Engineer: The target is a sulfurtransferase from Riesia, possibly just one domain of it: MNELKKDLYKKDKEGFIKYPENWNQKVAFELAKLEGIELTMDHWKIINLIRKFYFKFGIFPKMRDLDEFLYKMYGNRLSSRKLYQLFPKNPIFQASKIAGLPKPTVCI

The starting nanobody, numbered sequentially along its chain, is: EVQLVESGGGLVQAGGSLRLSCAASGSIFNALIMGWYRQAPGKQRVVVASIFSSGRTIYSNSVKGRFTISRDNAKNTVYLQMNSLKPEDTAVYYCWLMSVNLEDYWGQGTQVTVSS

Backbone model:
Amino acid sequence: MNELKKDLYKKDKEGFIKYPENWNQKVAFELAKLEGIELTMDHWKIINLIRKFYFKFGIFPKMRDLDEFLYKMYGNRLSSRKLYQLFPKNPIFQASKIAGLPKPTVCI
Amino acid sequence: EVQLVESGGGLVQAGGSLRLSCAASGSIFNALIMGWYRQAPGKQRVVVASIFSSGRTIYSNSVKGRFTISRDNAKNTVYLQMNSLKPEDTAVYYCWLMSVNLEDYWGQGTQVTVSS
């Protein structure tokens, strides 16, 4: 196994992993730890949505997409406050990083 | 169980228009995203357009400005208005739905053929 493939957690300067194909639940916990986040079920729901969204559309969801997802799941509009409770610095960037996806090019 | 039925496909000359419809039946309360994929001969099925329950739309670059996705909540129907059609748009078009459980549901497909 060459050095690049053996370093499953090698990250760029901003904390995004280099080899998304090696992502798994253990990698996600390690990335979340570096972000100061303890993953809960609600975190996983957002992470799974972002991964599926990215692989289906080749783009990242917007905050409105995450808000609508949470609304459909919980039946109330707590979504933007809830998202920042889950991902305090930037929900799209932090969730994408923990999801093992490339850095989002648009921050909204 | 969710069932999706497409209609509106057919043969049209380049530069023409078609309107696809997709009627959803069953329990669509949990639908998060509805949309359209297409598959040209010998190619992979790719996304064309999608619409969230909120009304937000996403288009592939190849159809932006020519195609418009919309929905009729009273009829549980999603439409794809396809204008300025090109031979490259020739494909089987599939209605698609993603639930909040992140499960995919597909229609049977409708053929669109654009002649030069």

Analyst: All structures and binding effects here are predicted, not measured.

Engineer: Does F29->I/S54->D give the target a stronger partner than the starting design?

Analyst: No, a far weaker one is predicted, with no reliable pose. In CDR1, F29 hydrogen-bonds to target K72 through its backbone, while S54 in CDR2 grazes target E68. Aspartate there might repel E68, but the swaps aren't tested separately. The start remains our reference.

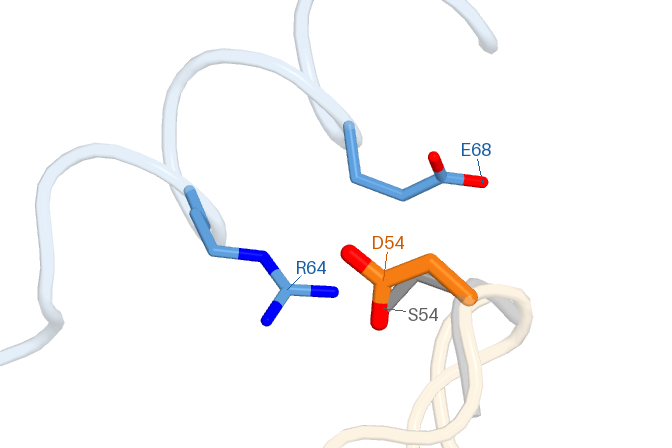
S54->D overlaid on the earlier pose near target R64 and E68, with the old side chain gray, the new one orange and target residues blue. Throughout, dashed lines are the polar contacts of just the one model drawn; the discussion ignores those that don't recur across predictions.

Engineer: Is S53->Y/D104->E bad news for binding?

Analyst: Yes, predicted binding suffers badly, and the pose becomes uncertain. The reference's S53 hydrogen-bonds to target E68, and D104 in CDR3 forms salt bridges with target K52 and K56. Tyrosine may be too bulky, or the longer glutamate may misplace its charge.

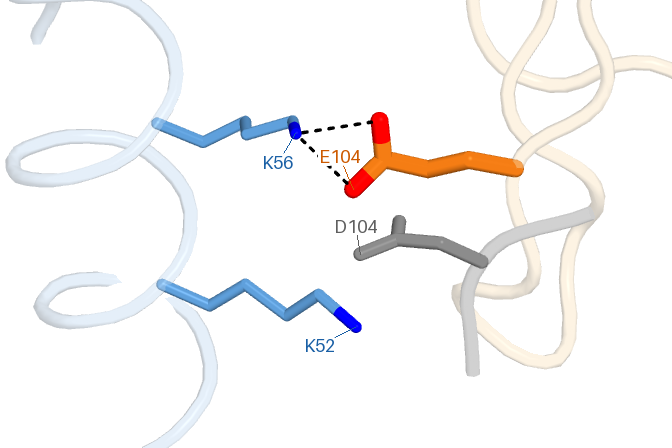
D104->E beside target K52 and K56.

Engineer: Would M34->L/S99->D disrupt binding?

Analyst: No, it enhances predicted binding and becomes the reference. Neither position, in CDR1 and CDR3 respectively, steadily touches the target before or after. Elsewhere, binder L32, I33 and F52 gain contacts with target M73, F69 and F57 respectively, while binder I58 loses target I59. The swaps may act indirectly by settling the loops.

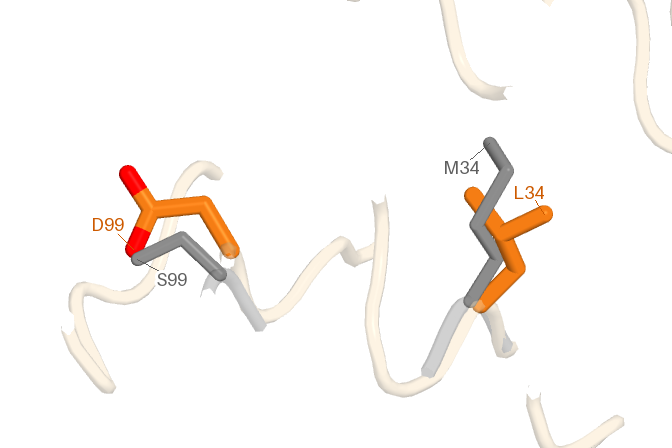
M34->L/S99->D, with no target residue close enough to draw.

Engineer: Does S54->A/R56->L make a stronger partner?

Analyst: No, a much weaker one in the prediction, without a dependable pose. In the reference, S54 hydrogen-bonds to target D65, and R56 forms a salt bridge with it while lying against target K62. Both replacements are nonpolar, which probably leaves that carboxylate without partners.

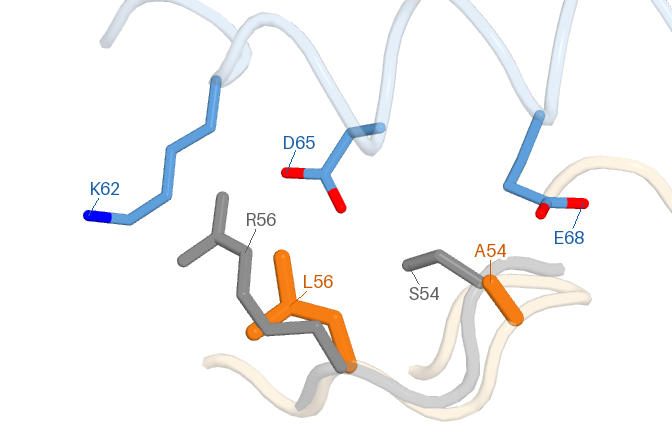
S54->A/R56->L overlaid on the earlier pose near target K62, D65 and E68.

Engineer: Is F52->L bad news?

Analyst: No, good news: predicted binding rises, and this mutant becomes the reference. The CDR2 phenylalanine rests against target F53, F57, D65 and F69, and leucine keeps all but F57. Binder S54 now packs against target D65, and binder I58 against target F53 and I59. A smaller hydrophobe may let the loop sit closer.

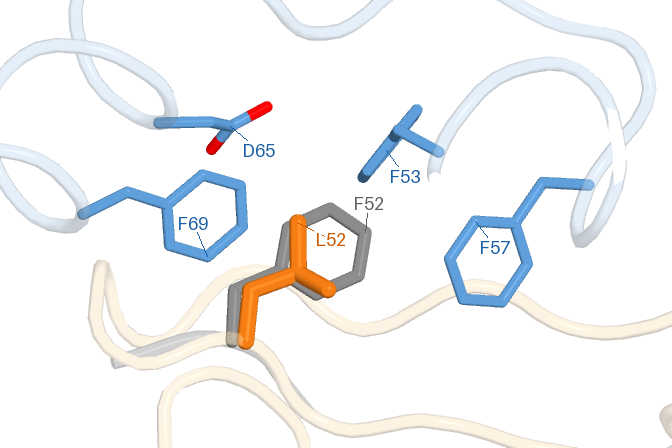
F52->L among target F53, F57, D65 and F69.

Engineer: Would L52->I disrupt binding?

Analyst: Yes, modelled binding weakens, so leucine stays. Both touch target F53, D65 and F69, so the contacts don't explain it. Isoleucine branches nearer the backbone, which may fit less comfortably.

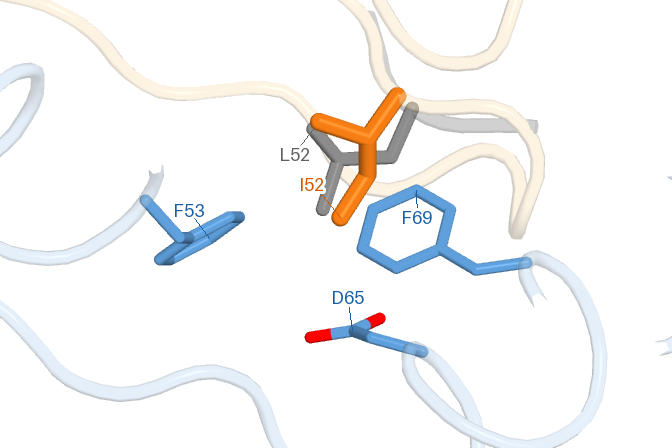
L52->I beside target F53, D65 and F69.

Engineer: Does F29->E make a stronger partner?

Analyst: No, an equivalent one is predicted, and the reference stands. The hydrogen bond to target K72 survives because it comes from the backbone, so the aromatic ring seems to matter little.

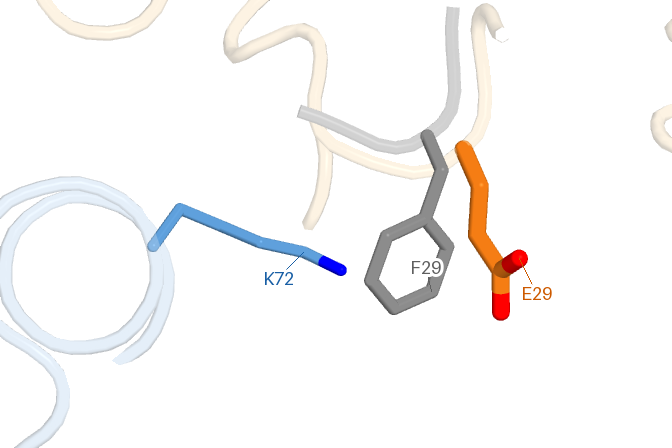
F29->E beside target K72.

Engineer: Is L52->V/S54->N bad news?

Analyst: Yes, computed binding suffers. Valine keeps only target F69, losing F53 and D65. Asparagine preserves the hydrogen bond to target D65 but no longer packs against it. Binder S53 gains a hydrogen bond to target E68, while binder I58 loses target I59. Valine may be too short, though asparagine could share the blame.

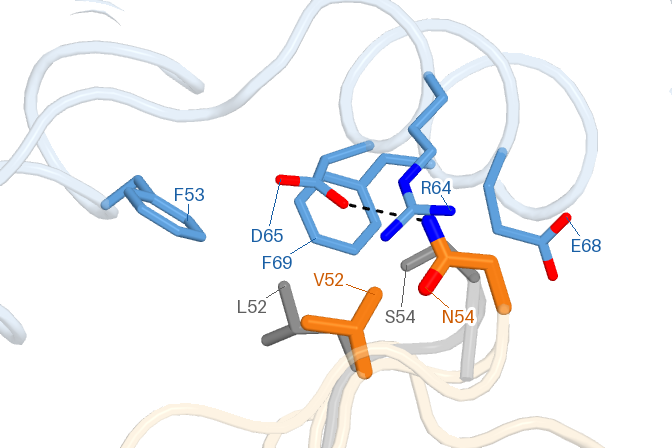
L52->V/S54->N near target F53, R64, D65, E68 and F69.

Engineer: Would W96->E/V100->P disrupt binding?

Analyst: No, predicted binding improves, and both CDR3 swaps enter the reference. Tryptophan lies against target K56 and F57, whereas glutamate forms a salt bridge with K56. Proline keeps valine's contact with target M73 but drops K72. Binder L52 also reaches target F57, while I58 loses target I59. Charge pairing, a stiffer loop or both could account for the gain.

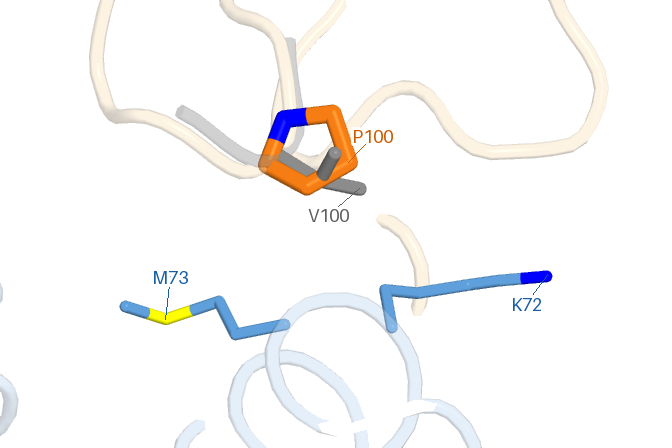
V100->P beside target K72 and M73.

Engineer: Does I33->L/S53->D make a stronger partner?

Analyst: No, a weaker one is expected. I33 in CDR1 spans target K56, F57 and F69, but leucine retains only F57. Aspartate keeps serine's contact with target K72 and adds F69 and E68, bringing like charges together. Binder S54 also stops packing against target D65. Either thinner packing or repulsion could be responsible.

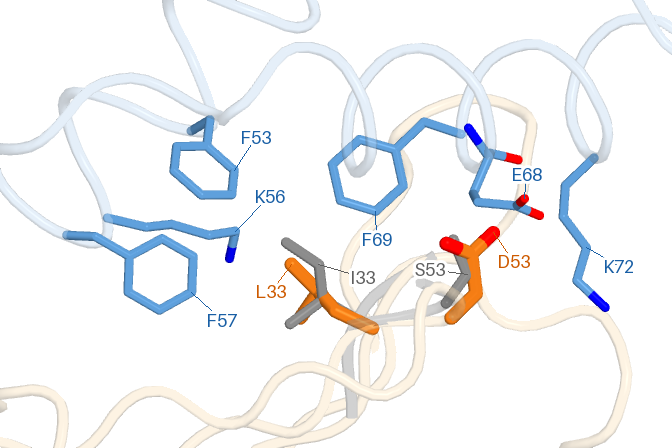
I33->L/S53->D near target F53, K56, F57, E68, F69 and K72.

Engineer: Is E96->S/L102->F bad news?

Analyst: Yes, predicted binding drops. Serine gives up the salt bridge to target K56. In CDR3, phenylalanine keeps target L49 and M73 and packs against K52, but loses N48 and the backbone hydrogen bond to K52. Binder P100 also leaves target M73. Gains elsewhere, including a hydrogen bond from binder N30 to target K72, apparently don't compensate.

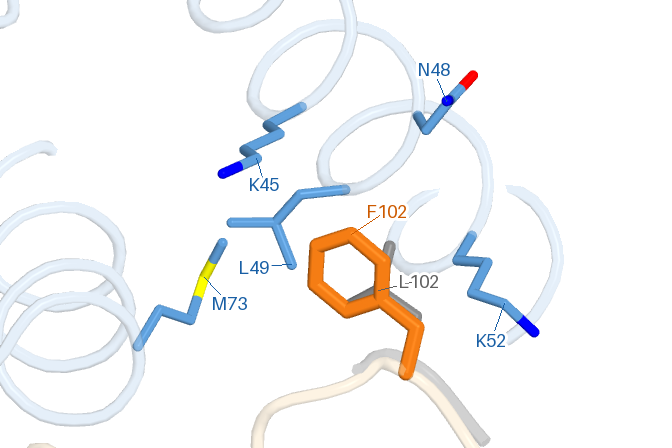
L102->F near target K45, N48, L49, K52 and M73.

Engineer: Would S53->G/P100->Y disrupt binding?

Analyst: Yes, binding is weaker in the model. Serine rests against target K72, while glycine only brushes E68, F69 and K72. Tyrosine touches target M73 just as proline does. Both swaps could loosen their loops, though that is an inference.

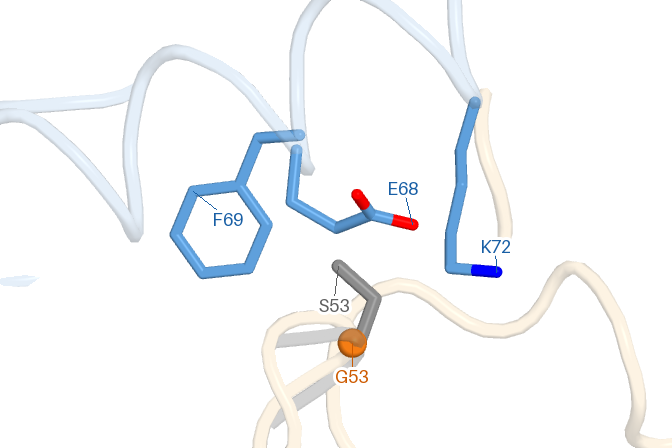
S53->G near target E68, F69 and K72.

Engineer: Does I33->W/D104->Y make a stronger partner?

Analyst: No, a comparable one is predicted, so the reference stays. Tryptophan keeps target F57 and F69 and trades K56 for L49 and F53. Tyrosine replaces both salt bridges with a hydrogen bond and packing at target K56, and binder L102 loses its backbone bond to target K52. Broader hydrophobic contact may offset the polar losses.

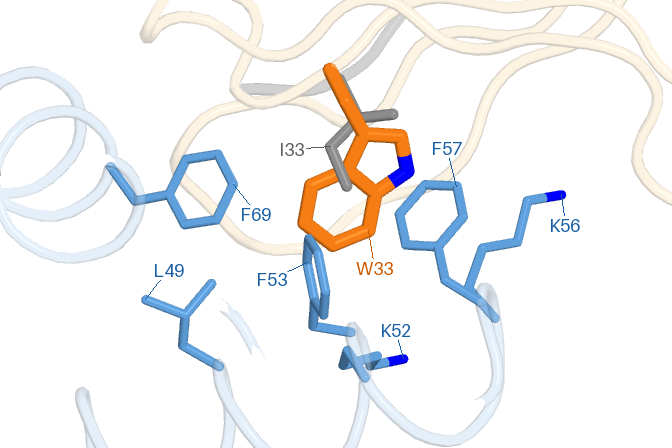
I33->W among target L49, K52, F53, K56, F57 and F69.

Engineer: Is N30->V/I58->V bad news?

Analyst: Yes, predicted binding suffers. Position 30 in CDR1 still just grazes target K72, and position 58 in CDR2 still meets target F57. With the same partners before and after, the contacts leave the decline unexplained.

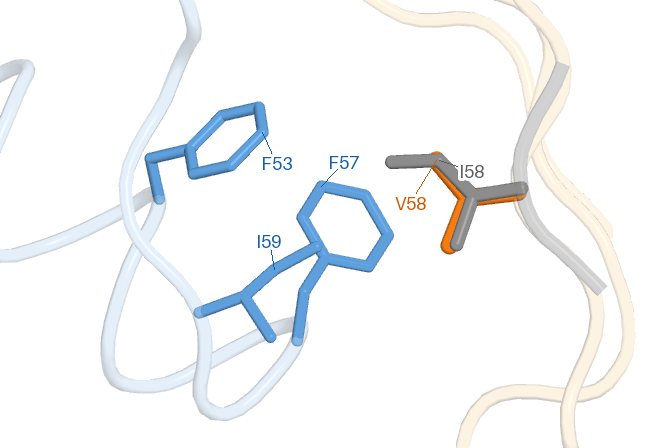
I58->V near target F53, F57 and I59.

Engineer: Would L102->W/D104->G disrupt binding?

Analyst: No, predicted binding looks undisturbed, and the reference stands. Tryptophan packs against target L49, K52 and F53, giving up N48, M73 and the backbone bond to K52. Glycine forfeits both salt bridges, and binder M98 and P100 lose contacts too. The large ring may compensate, along with new contacts from binder N30, S53 and I58.

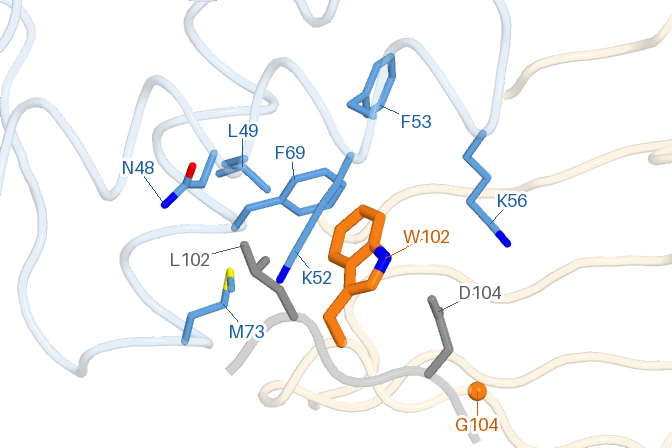
L102->W/D104->G near target N48, L49, K52, F53, K56, F69 and M73.

Engineer: Does L32->K make a stronger partner?

Analyst: No, a far weaker one is predicted, with no trustworthy pose. In CDR1, leucine nestles against target F69, K72 and M73. Lysine would put a positive charge on that greasy patch beside another lysine, a likely reason for the loss.

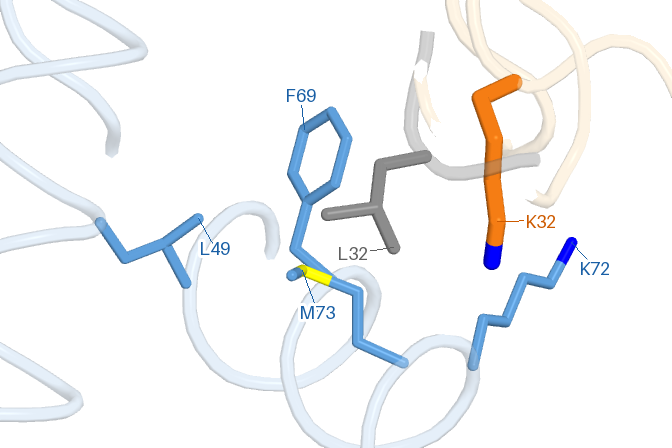
L32->K near target L49, F69, K72 and M73.

Engineer: Which design is best overall?

Analyst: The one carrying M34->L/F52->L/W96->E/S99->D/V100->P, predicted to bind far better than the start, with a confidently modelled interface: EVQLVESGGGLVQAGGSLRLSCAASGSIFNALILGWYRQAPGKQRVVVASILSSGRTIYSNSVKGRFTISRDNAKNTVYLQMNSLKPEDTAVYYCELMDPNLEDYWGQGTQVTVSS

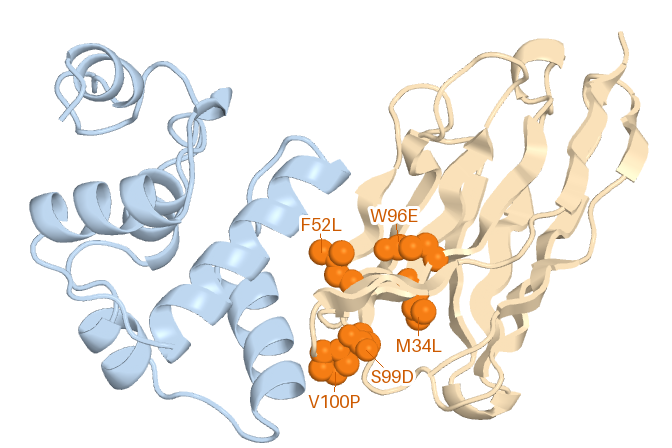
The whole final complex, with the target pale blue, the binder pale orange and side chains that differ from the start as orange spheres.

Engineer: What does this target want from a binder?

Analyst: The predictions favor hydrophobic cover for the helical patch of target L49, F53, F57, F69 and M73, supplied mainly by binder L32, I33, L52, I58, P100 and L102. Shape matters: position 52 prefers leucine to phenylalanine or isoleucine.

Around that patch, they favor polar partners: binder S54 and R56 for target D65, and acidic E96 and D104 for the target's K52 and K56 lysine pair. D104 can go without predicted loss when tryptophan arrives at 33 or 102, and position 29 accepts glutamate.

They argue against lysine at binder 32 and, less certainly because those swaps come in pairs, against replacing the serines at 53 and 54, placing acids beside target E68, or stripping target D65 of its polar partners.